The target was a nickel-type superoxide dismutase maturation protease from Streptosporangiaceae, or possibly one domain of it. The site lay around a group of exposed tryptophans, bordered by polar and charged side chains, and the binder was a helical miniprotein of 73 residues.

Target sequence: MRVRVEGESMSPALRPGDWLVVRRRARVRPGDVVVARLPGDSATMIVKRAAWADGDGWWLESDNQRAPGRRDSWDFGAVSASLVVGRVLFRYWPPRRGALRRAGH

Starting binder: QPSAPFAELTMYEHLKKRLPGNGRARRRFRARLARVAREVEEAAAGGPLTEEQRKEFRRKFHEIYLEWREAAA

Computed backbone of the complex, before any changes:
């Protein structure tokens, strides 16, 4: 599955226009980047970092807490595992040296 | 003596684990987190938290976390 990043909420690790390779239904661990459906609007997909497991779901966070229009678990709480579409494996395009993984994850 | 965790107390434990290193800054942010956690326990003693209370506690934890990230940068 390929996904294009929109907005600045995952900057600097992911920037607008980045193309991602996503493994659907992959196991998620703390520090992974995931694609999930927005709670309350399952037609909208979001890209967030899985911070910790919370019940049967995940606390999902934007890397850039100052991004305009940012919404994550600080706004809507933990996200059910059923809404997590998959794990981002890597940025396919453009070619750029940037850590997808975060220090300390 | 662990109490039954509310989601907000689980959040406190995770944020406490995120405080890097040692020193005065870490102690300050930990103390601020602990104060909010006590407010959660006090509010929950009167019954289940309302959704409005949950949002307010989440906001308080979020502010501390953001300030800590700025101080650690």
């Amino acid at each position: 599955m390929r996904v294009r990043v929109e907005g600045e909420s995952m900057s600097p690790a992911l920037r607008p226009g980045d193309w991602l390779v996503v493994r659907r239904r992959a196991r998620v661990r703390p520090g992974d980047v995931v694609v999930a459906r927005l709670p309350g609007d399952s037609a909208t997909m979001i890209v967030k970092r899985a911070a910790w497991a919370d019940g049967d779901g995940w606390w999902l966070e934007s890397d850039n807490q100052r991004a305009p229009g940012r919404r994550d678990s600080w706004d809507f709480g933990a996200v059910s595992a059923s809404l997590v579409v998959g794990r981002v494996l890597f940025r396919y395009w453009p070619p750029r040296r940037g850590a997808l993984r975060r220090a300390g994850h | 003596q662990p109490s039954a965790p509310f989601a907000e107390l689980t959040m406190y434990e995770h944020l406490k684990k995120r405080l890097p290193g040692n020193g005065r800054a870490r102690r300050r942010f930990r103390a601020r987190l602990a104060r909010v956690a006590r407010e959660v326990e006090e509010a929950a003693a009167g019954g289940p938290l309302t959704e409005e209370q949950r949002k307010e506690f989440r906001r308080k934890f979020h502010e501390i976390y953001l300030e800590w990230r700025e101080a650690a940068a």

On the target, Trp52 and Trp59 projected from strands and Trp74 from a short helix, with Glu61 on a strand and Gln65 and Arg66 in a loop. The binder met them with its first helix, from Met11 to Arg18, and its third, from Arg58 to Glu70. All structures and outcomes described here were computed, and none was measured. Each trial was compared with the baseline, the best design up to that point.

The first trial was M11I/F61T. Met11, in the first helix, lay against all three of the target's tryptophans, while Phe61, in the third, only grazed Trp74. The computed result was tighter binding, and the variant became the baseline. Ile11 kept all three partners, Thr61 settled against Trp74, and the binder's Arg58 reached the target's Gly77. Branched isoleucine, being less flexible than methionine, may have offered the rings a firmer surface, although the two replacements were not separated.

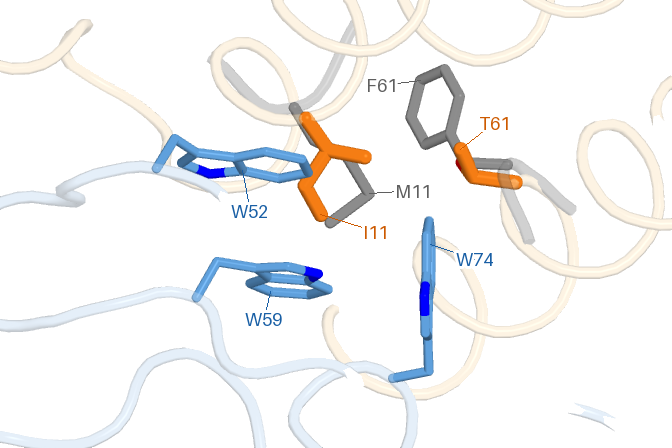
M11I/F61T beside the target's Trp52, Trp59 and Trp74, with old side chains in gray, new ones in orange and target residues in blue. The close-ups each come from a single predicted structure, whose polar contacts are dashed; a bond that most other predictions lack is treated as absent in the text.

The next trial, H62I/L66T, altered the third helix, where His62 hydrogen-bonded to the target's Gln65 and rested on its Trp74, and Leu66 lay against the same glutamine. The predicted outcome for engagement of the target was a large loss, and the baseline stood. The variant could not be placed on the target with confidence. An isoleucine side chain cannot hydrogen-bond, and threonine offers less nonpolar surface than leucine, so both supports for Gln65 may have failed together.

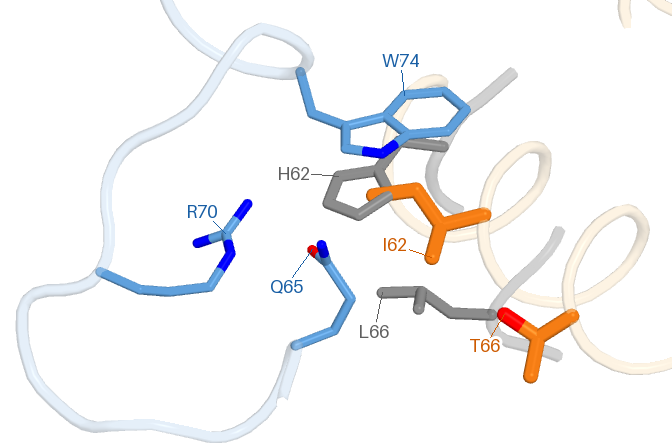
H62I/L66T with the target's Gln65, Arg70 and Trp74.

In L15Y/R58Q/H62D, two of the replaced residues, Leu15 and His62, had touched the target's Trp74. The third, Arg58, had lain against the target's Trp59 and Gly77 and hydrogen-bonded to its Asp75 backbone. Owing to these replacements, the modelled complex weakened greatly, and none was kept. Again no reliable binding geometry emerged. Glutamine might have lacked arginine's reach, and aspartate would have put a negative charge against an indole ring, but the loss could not be assigned to one position.

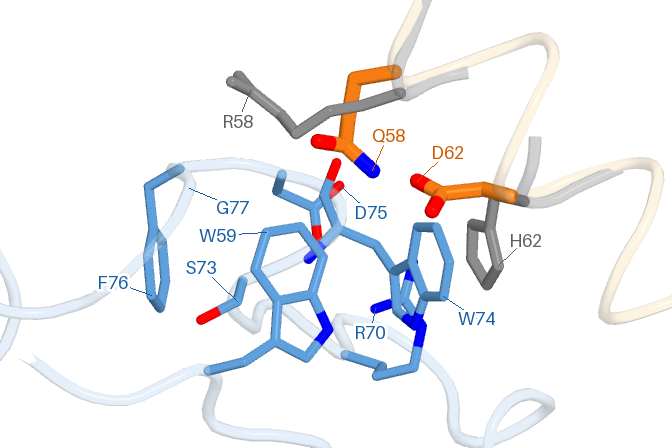
R58Q and H62D, laid onto the earlier design's pose, with target residues including Trp59, Trp74, Asp75 and Gly77.

H62Y/E70A replaced the histidine between the target's Gln65 and Trp74, together with the glutamate that formed a salt bridge to the target's Arg66. The pair rendered the binder less potent in the prediction and was dropped. Tyr62 preserved the hydrogen bond and the contact with Trp74, but Ala70 held nothing, and the binder's Arg58 moved from the target's Gly77 toward Trp74. The missing salt bridge was a plausible cause, as was the larger ring.

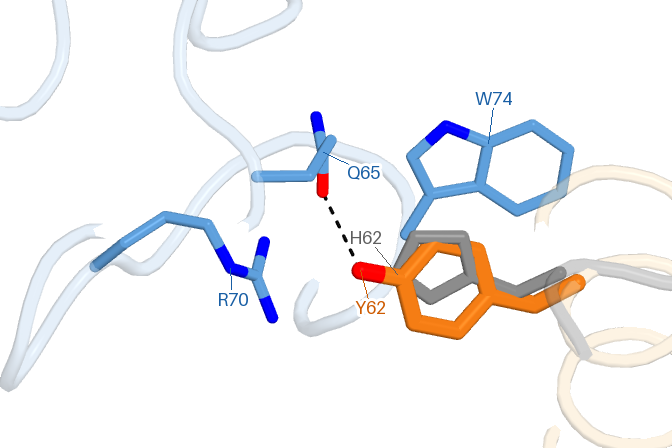
H62Y with the target's Gln65, Arg70 and Trp74.

F6R/H14Q/R69L involved both contacting helices. Phe6 had no lasting partner, His14 lay on the target's Trp52, and Arg69 only brushed the target's Asp63 and Gln65. Tighter binding was computed, and all three were carried forward. Arg6 stayed clear of the target, Gln14 kept Trp52, and the binder's Thr10 joined it there, while Leu69 fitted against Gln65. A compact nonpolar side chain probably suited that loop better than a long charged one, though the gain belonged to the set.

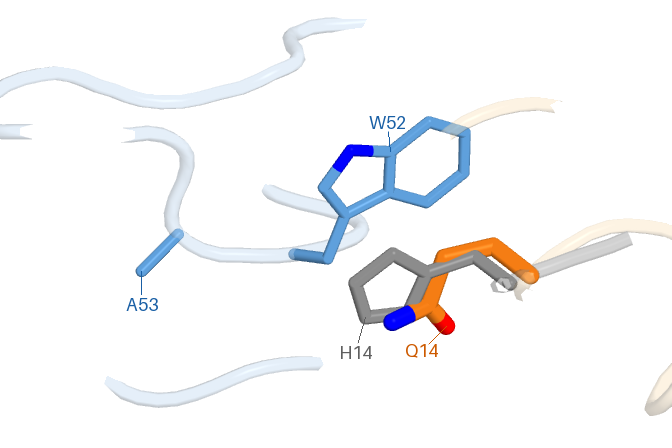
H14Q beside the target's Trp52 and Ala53.

I11M/R18N changed the first helix, where Ile11 touched the three tryptophans and Arg18 paired with the target's Glu61, while also lying near its like-charged Arg102. The expected outcome was a large loss of engagement, so the baseline was retained. Short, neutral Asn18 made no stable contact, and neither Met11 nor Thr10 reached Trp52, although the binder's Arg58 gained contacts with Trp74. Losing the salt bridge may have loosened this helix, with methionine possibly contributing.

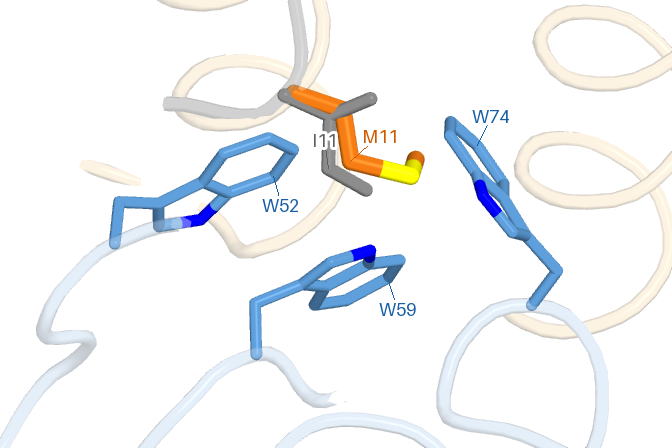
I11M among the target's Trp52, Trp59 and Trp74.

A25L/E70D combined a position in the second helix, which had no target partner, with the glutamate paired to the target's Arg66. With these replacements the modelled complex stayed about as stable as before, and they were not adopted. Leu25 remained out of contact, and Asp70 maintained the salt bridge. The arginine apparently accepted a carboxylate on a side chain one methylene shorter.

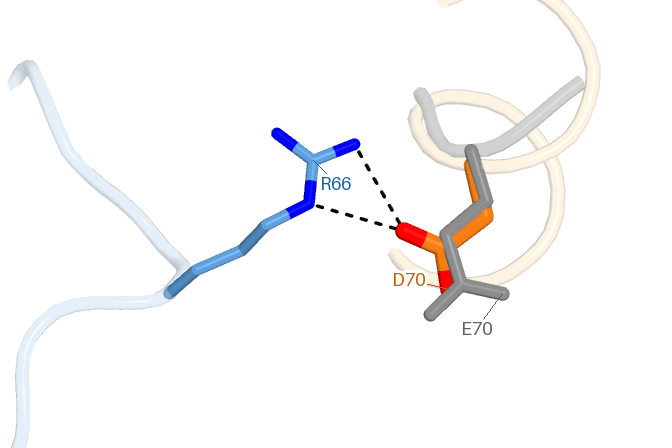
E70D opposite the target's Arg66.

T61F/E70D applied the same shortening at the salt bridge and restored the original phenylalanine in place of Thr61, which lay on the target's Trp74. This rendered the binder more potent in the prediction and gave a new baseline. Phe61 packed against Trp74 and Asp70 held the target's Arg66, although the binder's Ile11 lost Trp52. Since E70D had accompanied no change before, the aromatic ring was the likelier source of the gain. That in turn suggested that the first trial had owed more to isoleucine than to threonine.

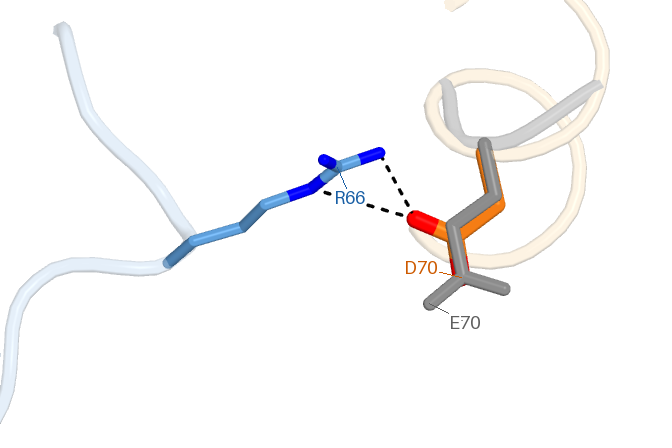
E70D with the target's Arg66.

In A7K/L69E, the binder's Ala7 had just reached the target's Asp54, and Leu69 had rested on the target's Gln65. The computation gave weaker binding, and the pair was discarded. Lys7 came against Asp54, though without an evident salt bridge, while Glu69 kept only a marginal contact with Gln65. A carboxylate, which favors water, was probably a poor substitute for leucine's nonpolar surface.

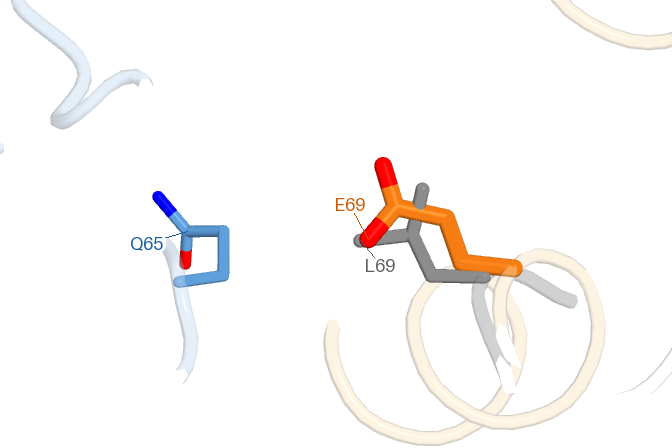
L69E beside the target's Gln65.

Q14K/L69R placed positive charges where Gln14 had touched the target's Trp52 and Leu69 its Gln65. For engagement of the target, the predicted outcome was a loss, and the baseline remained. Lys14 still lay on Trp52, but Arg69 merely skimmed the target's Asp63 and Gln65. Charges of both signs had now packed poorly at position 69, which supported a preference for leucine, though neither had been tried alone.

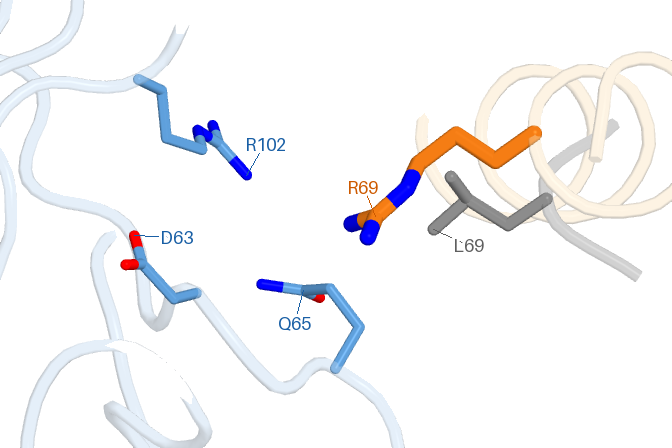
L69R with the target's Asp63, Gln65 and Arg102.

A7Y/F61V enlarged the alanine at the edge of the target's Asp54 and shrank the phenylalanine lying on its Trp74. As a result the complex was predicted to weaken greatly, and neither replacement was kept. Tyr7 found no lasting partner, while Val61 still touched Trp74. Valine, like threonine before it, may have covered the indole less well than phenylalanine did, but the contacts alone did not account for so large a loss.

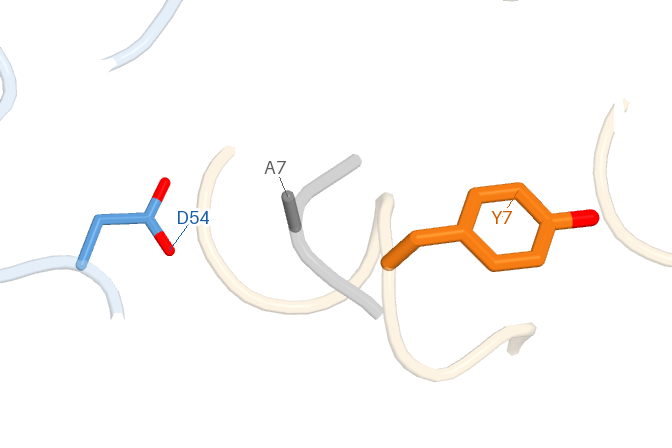
A7Y near the target's Asp54.

L9R/L19M replaced a leucine in the first helix and another in the following loop, neither in regular contact with the target. The pair made the binder more potent in the model, and both entered the baseline. Arg9 and Met19 also stayed off the target, so the contacts offered no explanation. An indirect effect on the binder's own structure was possible.

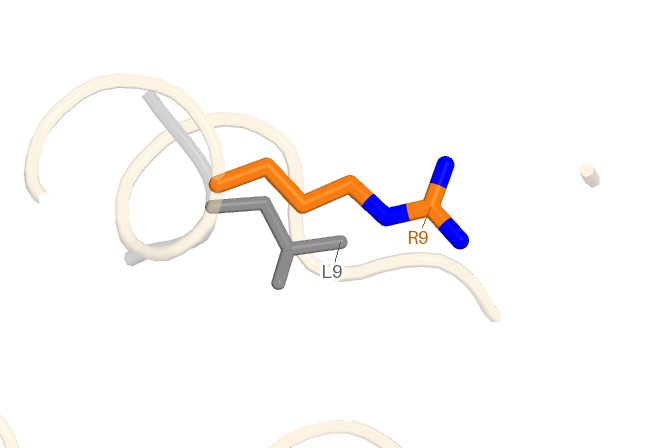
L9R, with no target residue close enough to be drawn.

P2R/A4P/Y12A changed two positions in the amino-terminal loop and one in the first helix, all without stable target contacts. Weaker binding was computed, and the baseline was unchanged. The new side chains found no partners, although the binder's Tyr65 packed on the target's Trp74 and Leu69 made a backbone hydrogen bond to the target's Arg66. These gains did not explain a loss, which might instead have reflected altered packing within the binder.

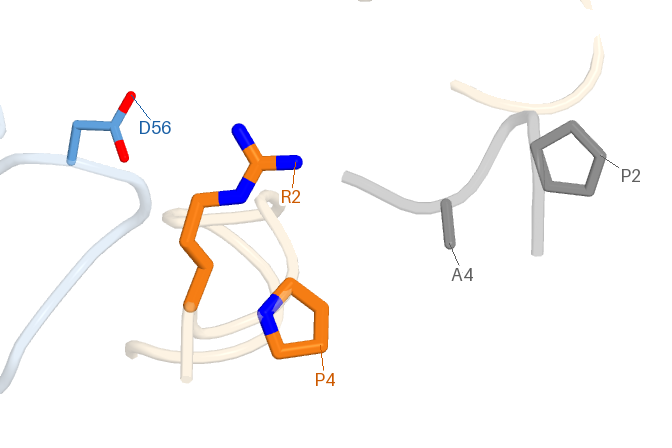
P2R and A4P near the target's Asp56, with the old binder laid onto the new pose.

N22S/R38A concerned a loop asparagine and an arginine of the second helix, neither of which engaged the target. The predicted outcome was essentially no change, and the variant was set aside. Ser22 and Ala38 were likewise out of contact, consistent with positions that contributed little to recognition.

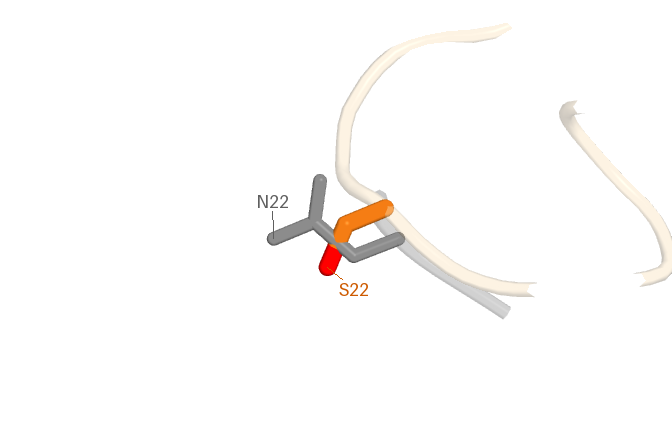
N22S, with no target residue near enough to be shown.

Y65T/L66F altered neighbors in the third helix. The binder's Tyr65 had lightly touched the target's Gln65 and Trp74, and its Leu66 had packed against the target's Gln65 and Arg66. Owing to the pair, the modelled complex weakened sharply, and the baseline held. Thr65 scarcely reached Trp74, and Phe66 lay on Gln65 and Trp74 but no longer on Arg66. The binder's Thr10 and Leu69 also lost their partners, suggesting that the redistributed bulk had shifted the whole binder.

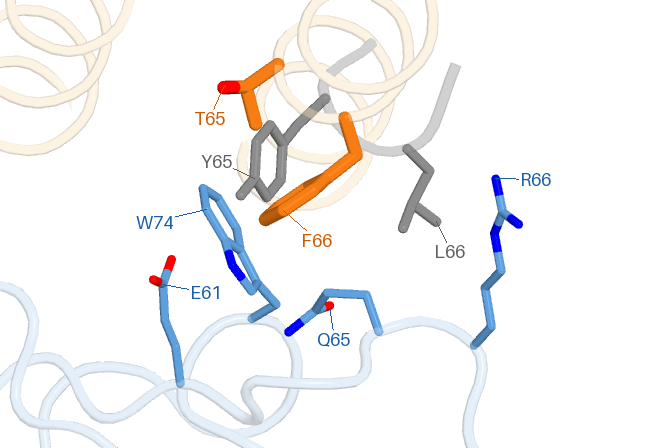
Y65T/L66F with the target's Glu61, Gln65, Arg66 and Trp74.

K16L/Y65L replaced a lysine of the first helix that had no target partner, and the tyrosine that grazed the target's Gln65 and Trp74. It left the binder less potent by prediction and was not retained. Leu16 made no stable contact, whereas Leu65 packed on Trp74 without reaching Gln65. Both variants lacking the tyrosine had fared worse, so its ring may have mattered more than its light contacts implied.

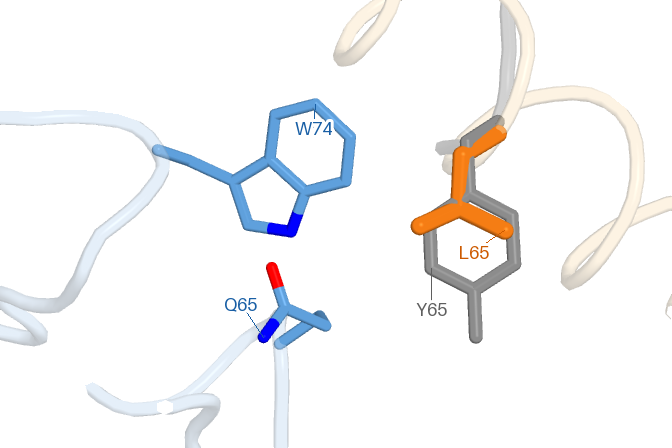
Y65L beside the target's Gln65 and Trp74.

T10Y/H62Y introduced tyrosines where Thr10 had touched the target's Trp52 and His62 had linked its Gln65 and Trp74. The computed binding was much weaker, and the baseline was kept. Yet Tyr10 retained Trp52, Tyr62 kept both partners and added a hydrogen bond to the target's Arg70, and the binder's Arg58 gained contacts with Trp74. The contacts did not explain the loss, though Arg58 had also moved toward Trp74 with the earlier Tyr62, hinting that the larger ring disturbed the fit.

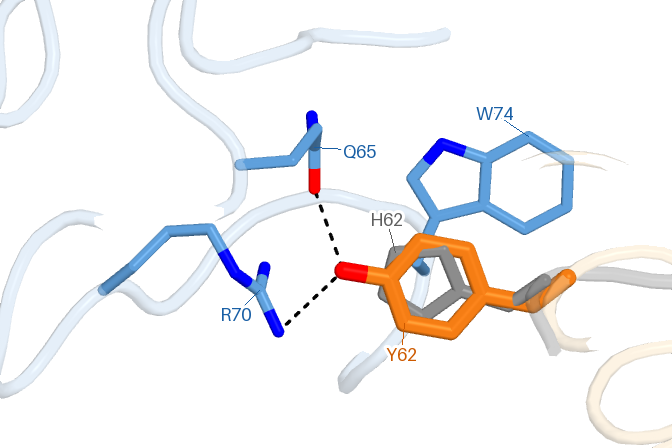
H62Y among the target's Gln65, Arg70 and Trp74.

The best design was therefore the baseline established by L9R/L19M. It differed from the start by F6R/L9R/M11I/H14Q/L19M/R69L/E70D and was predicted to bind far better, with a confidently modelled interface.

Final binder: QPSAPRAERTIYEQLKKRMPGNGRARRRFRARLARVAREVEEAAAGGPLTEEQRKEFRRKFHEIYLEWLDAAA

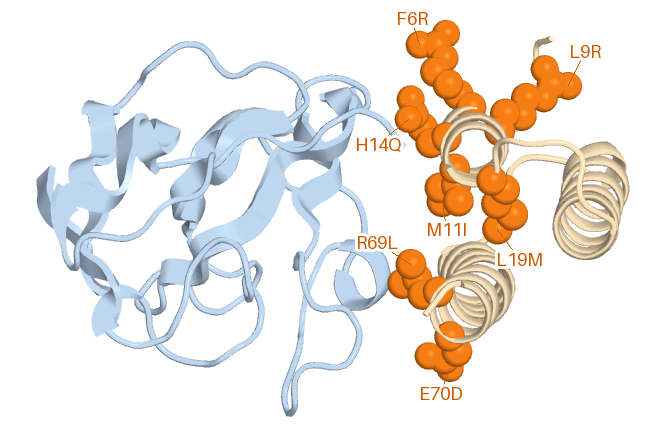
The whole final complex, with the target in pale blue, the binder in pale orange and side chains that differ from the start as orange spheres.

The predictions favored a binder that covered the target's tryptophans with closely fitting side chains. The binder's Ile11, Leu15, Phe61 and His62 surrounded Trp74, Ile11 and the long side chain of Arg58 lay on Trp59, and the modest, neutral Thr10 and Gln14 met Trp52. The target's Gln65 was best served by a hydrogen bond from His62 and nonpolar packing from Leu66 and Leu69. Two salt bridges flanked this surface, one from the binder's Arg18 to the target's Glu61, the other from an acid at binder position 70, either aspartate or glutamate, to the target's Arg66.

Because replacements were made in groups, the cautions were inferences. The predictions disfavored variants that removed either salt bridge, put a charge at binder position 69, or replaced the binder's His62, Tyr65 or Leu66, as well as those with tyrosine at position 7, 10 or 15. Extra bulk and extra contacts did not by themselves improve predicted binding, which appeared to depend on keeping both helices seated together against the tryptophans and the adjoining loop.